The starting design was a 91-residue minibinder that lay with two helices against a largely helical face of its target, an anti-sigma factor antagonist from Sphingobacteriaceae.

Target sequence: MILRTHLLNNALIADIQLKEANLANAEQFKSELMSLINKGNKYVIVNFEQVIYVDSSFLGALVSALKLAMNNGGDIAVVGLNNDIRSLFQLVRLDKVFRIYTNTQEALTGA

Starting design: SIDDLSPEEKVAFLKALVKFLKDAVVFLYDLLGLLKIRLKNLKKAYKENGGDPDLGKAIKATKQAIKNFKKDIEEIKAKAEETKAALKEAQ

Predicted starting complex, target first:
């Protein structure tokens, strides 16, 4: 399992248990995250706190999950990005489609 | 620098750049689609919650993001046309 999950204030927190989030694990990540959304978790907070590297395959998986969440009337928020990953989000404009917060607590308050 | 390339290398570079720019346009249209879905969801929530001001702010921000994305797409499309013209001249 790539994702460790817990509920907090009616939001599902999905902690990524990877340091390098790349092609080798992108499909498993997508499958686990979309399964959580399909089980009725409309609002998911994906925590990148342990992640130091991502590639385009992993970002594509995240975008696919966001589409599923939004089609179900929900959303995905992202927390815990390091500076390099945040810069990559900005480069590909993912910062314009994902709600990005520093940590889970800020995501829960909607700051 | 493109000026340092042989004629064959310049053609290859411009072909790759045209492909990249066209793929970028497709990707940005996909993201624009996601923003439009978000706007739809926010408008539904706004009506269902009696015009909540926080939802109104989110709607306004999402409309602005859509406008900015459309501008980005037009800029990339214009660059693609310039690159195609440069490729035609290099051939």
């Amino acid at each position: 399992m790539i994702l460790r999950t817990h509920l907090l204030n009616n939001a599902l927190i999905a902690d990524i248990q990877l340091k390098e989030a790349n092609l080798a694990n992108a499909e498993q990540f997508k499958s686990e995250l979309m399964s959580l959304i399909n089980k009725g978790n409309k609002y998911v907070i994906v925590n990148f706190e342990q992640v130091i590297y991502v590639d385009s395959s992993f970002l594509g998986a995240l975008v696919s999950a966001l589409k599923l969440a939004m089609n179900n009337g929900g959303d995905i928020a992202v927390v815990g990005l390091n500076n390099d990953i945040r810069s990559l989000f900005q480069l590909v404009r993912l910062d314009k489609v994902f709600r990005i917060y520093t940590n889970t607590q800020e995501a829960l308050t909607g700051a | 620098s493109i000026d340092d390339l042989s004629p064959e290398e310049k053609v290859a570079f411009l072909k790759a750049l045209v492909k990249f720019l066209k793929d970028a346009v497709v990707f940005l249209y996909d993201l624009l689609g996601l923003l439009k879905i978000r706007l739809k969801n926010l408008k539904k929530a706004y009506k269902e919650n009696g015009g909540d001001p926080d939802l109104g702010k989110a709607i306004k921000a999402t409309k602005q993001a859509i406008k900015n994305f459309k501008k980005d797409i037009e800029e990339i499309k214009a660059k693609a046309e310039e690159t195609k013209a440069a490729l035609k001249e290099a051939q």

On binder helix 1, F27, L28, L31 and L35 covered target V92, R93, L94 and V97, while L34, I37, R38 and N41 gathered around target M70. From helix 2, F69 rested on target R93 and K96, and D72 formed a salt bridge with R93.

All structures and outcomes were computed rather than measured, each effect coming from a comparison of predicted interfaces. Each mutant was made from, and ranked against, the best design so far, called the reference. Mutations always refer to the binder.

When introduced into the starting design, L34D and F69T greatly impaired predicted binding. L34 had lain against target L66, K67 and M70, and F69 against target R93 and K96, but the mutant could not be placed reliably. A carboxylate beside nonpolar side chains may have been costly, as may the loss of the aromatic ring.

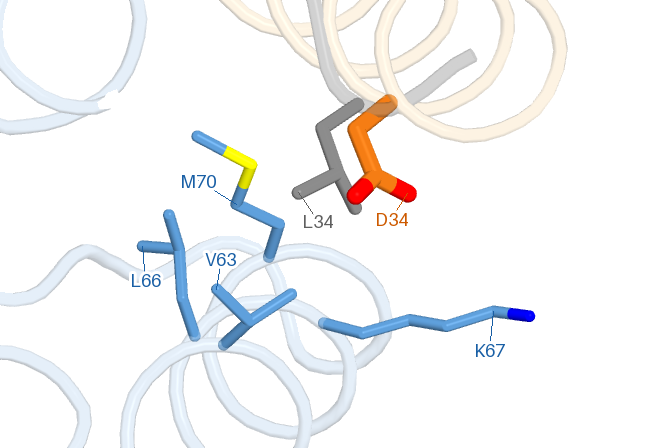
L34D laid onto the earlier design's pose near target V63, L66, K67 and M70, with the old side chain gray, the new one orange and target residues blue. Throughout, dashed lines are the polar contacts of just the one model drawn; only those that persist from model to model count as bonds in the text.

The binder bearing L35A was predicted to stick to the target less well than the reference. L35 had touched target V97, and with alanine there the binding mode became uncertain. A methyl group was probably too short to keep that hydrophobic contact.

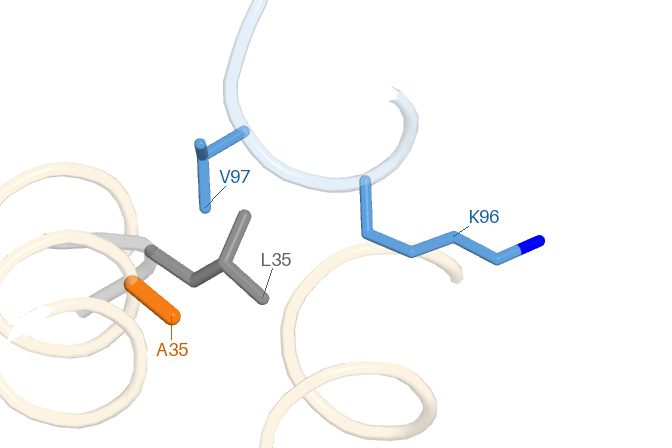
L35A beside target K96 and V97.

L28N and I76V were evaluated together for their effect on binding, and the prediction was strongly favorable. L28 had leaned on target R93, whereas N28 hydrogen-bonded to the backbone of target V92. V76 reached R93, where I76 had made no lasting contact. Binder L31 left R93, and binder F20 settled onto target D55, S56 and L59. The new hydrogen bond may have seated helix 1 better, though neither mutation was tested alone. Both were carried forward in the new reference.

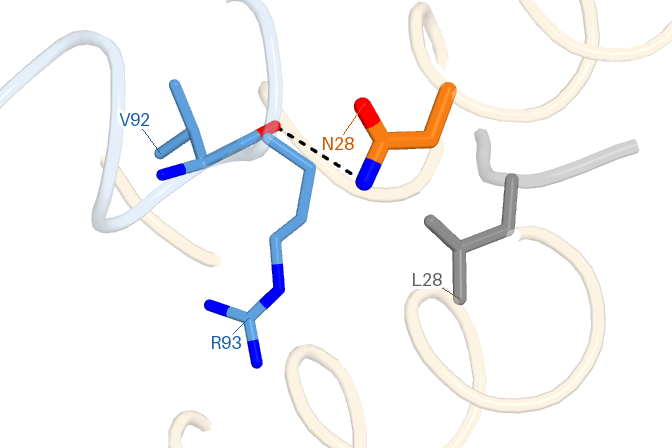
L28N beside target V92 and R93.

Relative to the reference, F27Y with L31Y weakened the modelled association. F27 had nestled among target L59, G60, V63, V92 and L94. Y27 kept only G60 and V63 of these and hydrogen-bonded to the backbone of target S56. Y31 traded target V63 and L94 for L66 and M70 while keeping V97, and binder L34, L35 and R38 lost packing. The hydroxyl at 27 may have drawn the ring out of its nonpolar site, but the tyrosines' effects could not be separated.

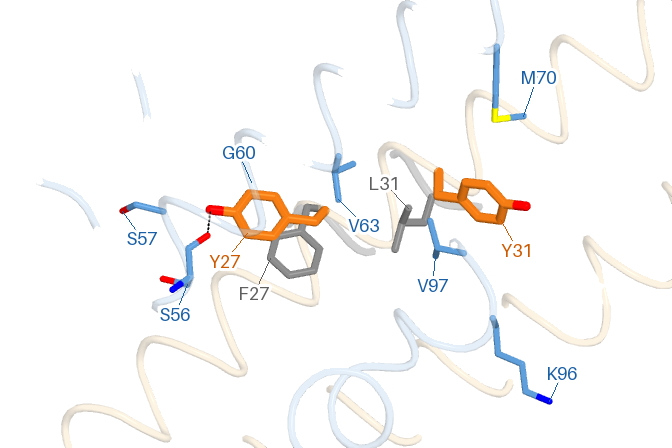
F27Y and L31Y among target S56, G60, V63, M70 and V97.

For the L34A mutant, the computed result was a gain in binding over the reference. Alanine kept the contact with target L66 and gave up K67 and M70. Binder D30 gained a salt bridge with K67 and binder I37 met target N71, while binder V76 left target R93. Trimming the leucine plausibly gave the lysine room to pair with the aspartate. L34A joined the reference.

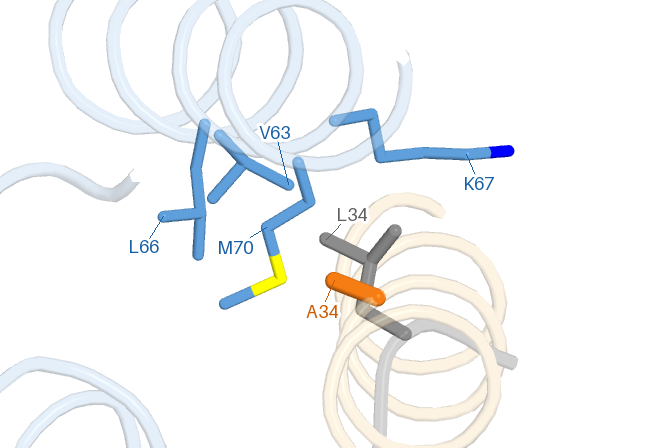
L34A beside target V63, L66, K67 and M70.

With L21M and R38H in the mutant, the reference was expected to remain by far the better binder. M21 touched target L91 as leucine had. Arginine at 38 had packed against target M70, formed a salt bridge with target D75 and hydrogen-bonded to the backbone of target V97, albeit near the like charge of target R99. Histidine only grazed M70, and packing shifted at binder positions 31, 34 and 35. The shorter, mostly neutral histidine seemed the likelier cause.

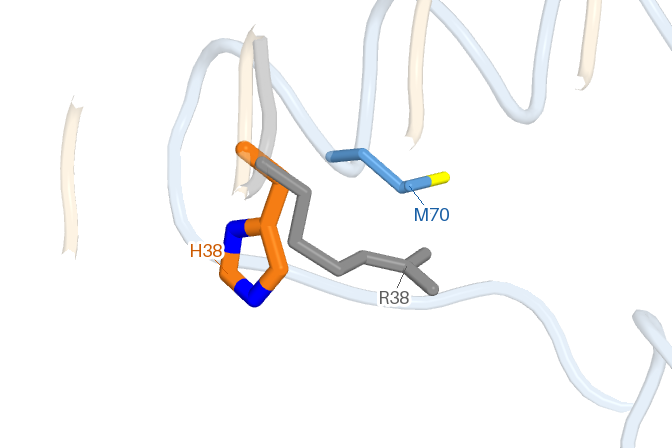
R38H near target M70, with the old binder laid onto the new pose.

When introduced into the reference, L21E severely impaired predicted binding. Leucine had rested on target L91, but glutamate found no stable partner, and neighboring binder F20 came away from target D55, S56 and L59. A charged side chain is a poor match for leucine, and losing this contact apparently loosened that end of the interface.

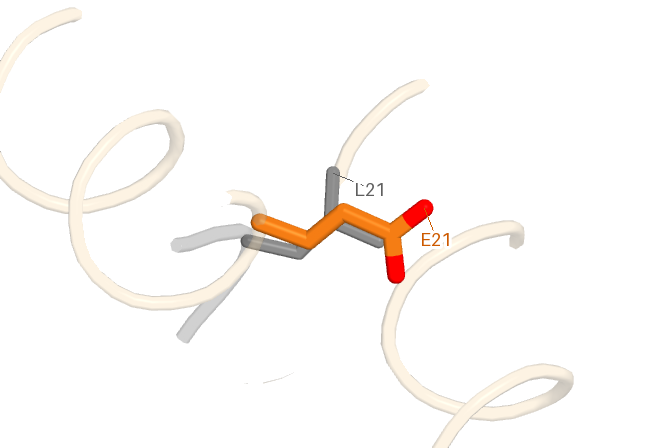
L21E with the old binder laid onto the new pose and no target residue near enough to draw.

The binder bearing F27Y and L31M was predicted to hold the target far less well than the reference. Y27 kept most of the phenylalanine's contacts but lost target V92. M31 exchanged target L94 and F98 for L66 and M70, and binder R38 lost its backbone hydrogen bond to target V97. Both mutants containing Y27 had fallen behind, suggesting an unwelcome hydroxyl, although each also changed position 31.

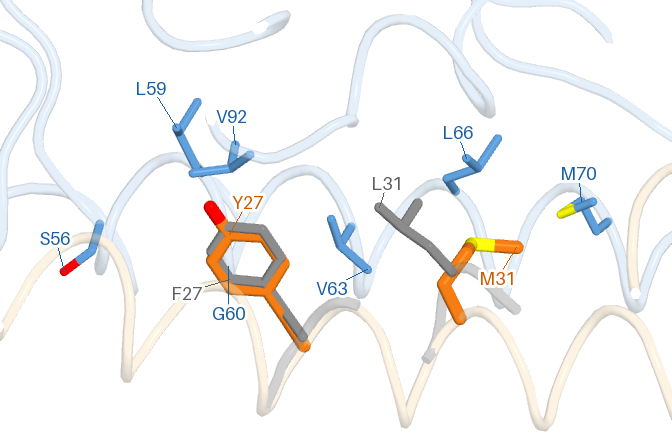
F27Y and L31M among target L59, G60, V63, L66, M70 and V92.

F20V and F27L were evaluated as a pair, and the call on predicted binding was strongly unfavorable. F20 had spanned target D55, S56, L59, L88, L91 and V92, whereas valine merely brushed L88, L91 and V92. L27 stayed in its hydrophobic site but no longer reached target G60. Glycine leaves a hollow on a helix surface that a flat ring can cover, so poorer filling at 27, lost contact at 20, or both could account for the drop.

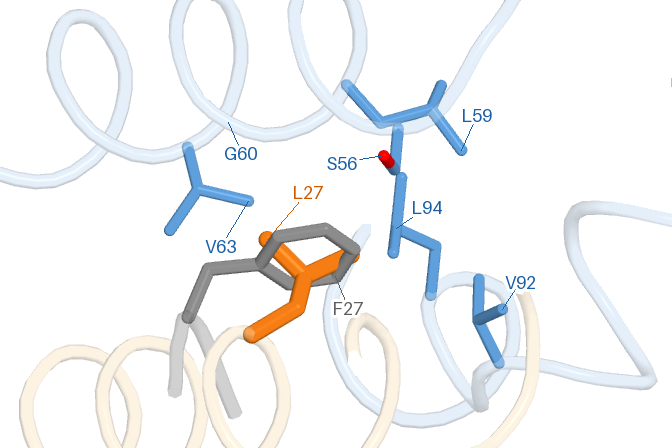
F27L among target S56, L59, G60, V63, V92 and L94.

Relative to the reference, D30Y with D72W sharply weakened the computed association. The aspartates had formed salt bridges, D30 with target K67 and D72 with target R93. Bulky, uncharged rings cannot make those ion pairs, but the mutant had no dependable placement to show whether charge or crowding mattered more.

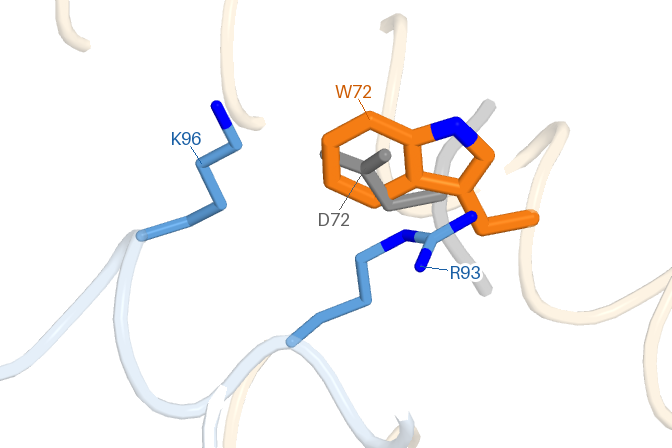
D72W beside target R93 and K96.

For the mutant carrying F20Y and N28L, the result was a large loss in predicted binding. Y20 kept most of the ring's packing, losing target D55 and adding a hydrogen bond to the backbone of target L88. Leucine at 28 gave up the hydrogen bond to the target V92 backbone and only skimmed V92 and L94. This fitted a useful role for N28, without clearing the tyrosine.

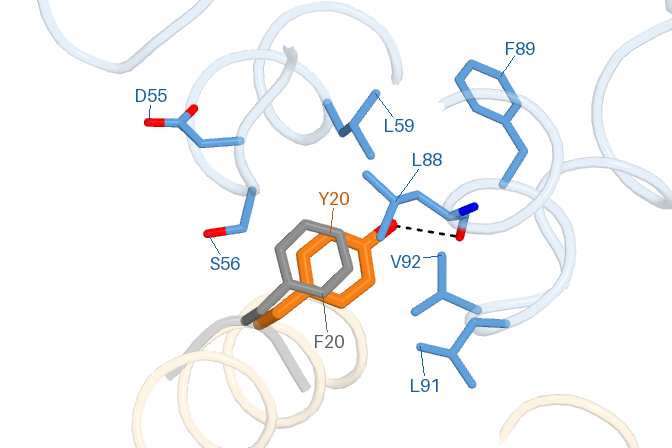
F20Y among target D55, S56, L59, L88, L91 and V92.

With F20N in place, the mutant was expected to roughly match the reference as a binder. Asparagine gave up much of the ring's packing, but still touched target S56 and L88 and hydrogen-bonded to both the side chain and backbone of S56. Polar bonds apparently made up for lost hydrophobic surface. The reference kept F20.

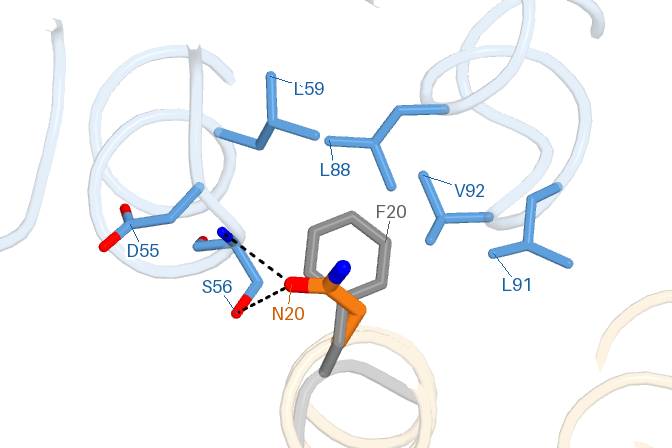
F20N among target D55, S56, L59, L88, L91 and V92.

When introduced alone, F27A greatly impaired modelled binding. Of the ring's contacts with target L59, G60, V63, V92 and L94, only a faint touch on V63 survived. No other contacts changed, so the loss most likely came from leaving this hydrophobic site empty.

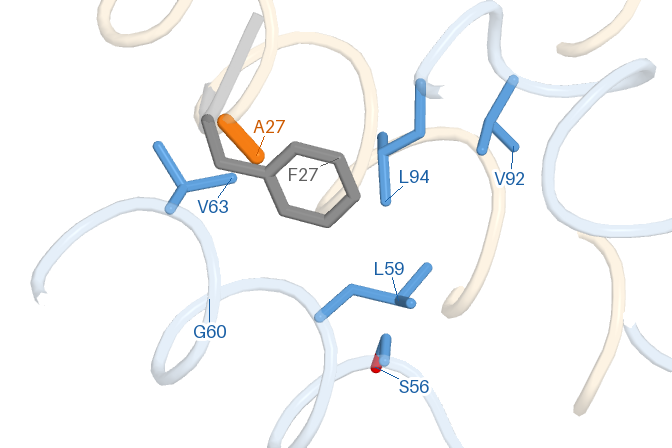
F27A among target S56, L59, G60, V63, V92 and L94.

The binder bearing L31W and G33D was predicted to stick to the target better than the reference. L31 had contacted target V63, L94, V97 and F98, while the broader indole lay across L66, K67, M70 and V97. Binder A34 moved from L66 to K67, binder D30 lost its salt bridge, and binder K79 reached target L91. Position 33 had no regular target contact before or after. Tryptophan may have filled space opened by L34A, though replacing glycine could also have steadied the helix. Both mutations entered the reference.

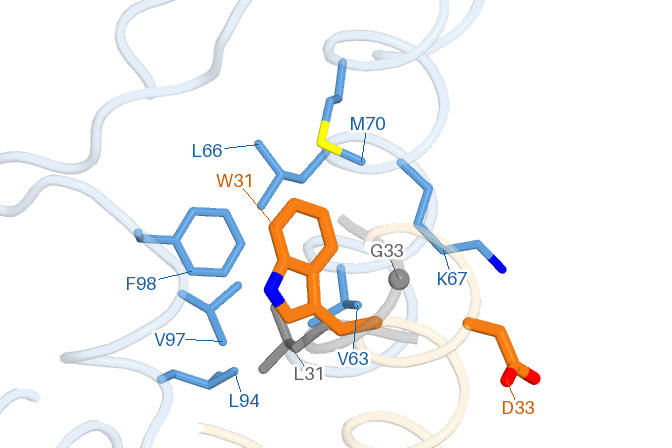
L31W and G33D with target V63, L66, K67, M70, L94, V97 and F98.

A78E was evaluated for its effect on binding, and the prediction was about neutral. Neither side chain at this helix 2 position engaged the target, which probably explained why the added charge mattered little. The reference kept A78.

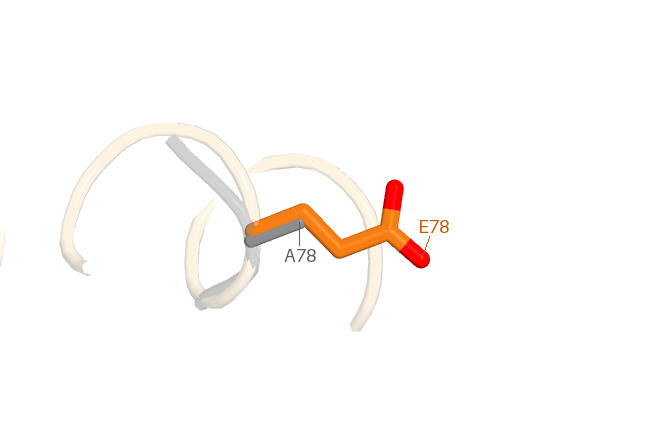
A78E, with no target residue near enough to draw.

Relative to the reference, A24V with D30Q greatly weakened the predicted association. A24 had sat against target V92, while D30 by then only grazed target K67. The mutant gave no trustworthy pose to explain the drop. Valine's branched side chain might have crowded a spot that suited alanine, but the lost charge at 30 could not be excluded.

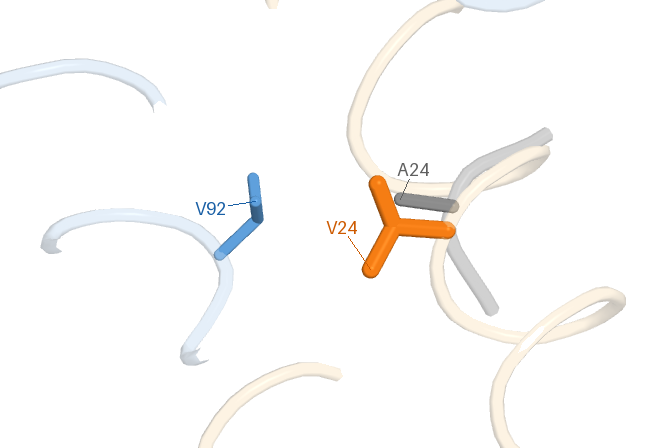
A24V beside target V92.

For the mutant carrying L21R and D72L, computed binding showed a large loss relative to the reference. R21 still touched target L91. L72 lay against target R93 and K96 without the aspartate's salt bridge, and binder E75 paired with R93 instead. Binder V76 and K79 lost target V92 and L91, respectively. A charge beside L91, a shift of helix 2, or both may have been responsible.

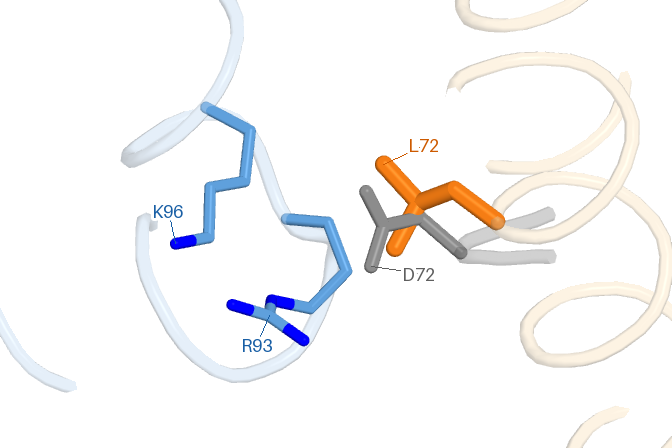
D72L beside target R93 and K96.

The best design of the series was the reference carrying L28N, L31W, G33D, L34A and I76V. It ranked far above the start in predicted binding, with a confidently modelled interface.

Final design: SIDDLSPEEKVAFLKALVKFLKDAVVFNYDWLDALKIRLKNLKKAYKENGGDPDLGKAIKATKQAIKNFKKDIEEVKAKAEETKAALKEAQ

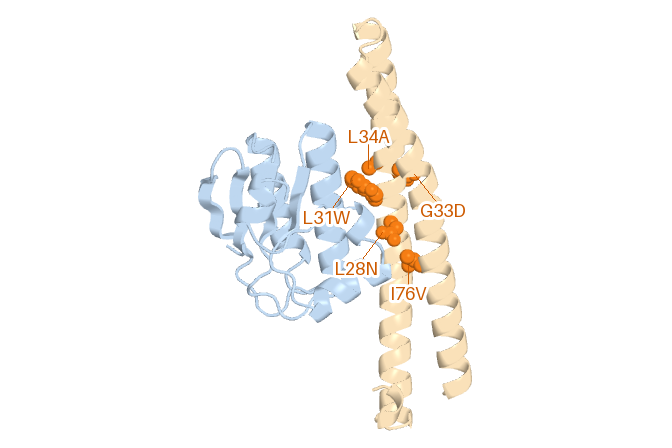
The whole final complex, with the target pale blue, the binder pale orange and side chains that differ from the start as orange spheres.

Overall, the predictions favored a hydrophobic center with well-placed polar contacts around it. Phenylalanine at binder position 27 covered target L59, G60, V63, V92 and L94, and leucine at 21 covered target L91. Single mutations supported both, as they did a small residue at 34. Position 20 accepted either phenylalanine or an asparagine bonded to target S56. Leucine at 35 mattered in the starting design, although it was not among the final contacts.

On the weaker evidence of paired mutations, the predictions also favored tryptophan at 31 across target L66 and M70, asparagine at 28 for the target V92 backbone, alanine at 24 and valine at 76 against V92, arginine at 38 reaching M70, and aspartate at 72 opposite target R93. They argued against shrinking F27 or giving it a hydroxyl, placing a charge at 21 or 34, and giving up the polar bonds of N28 and D72.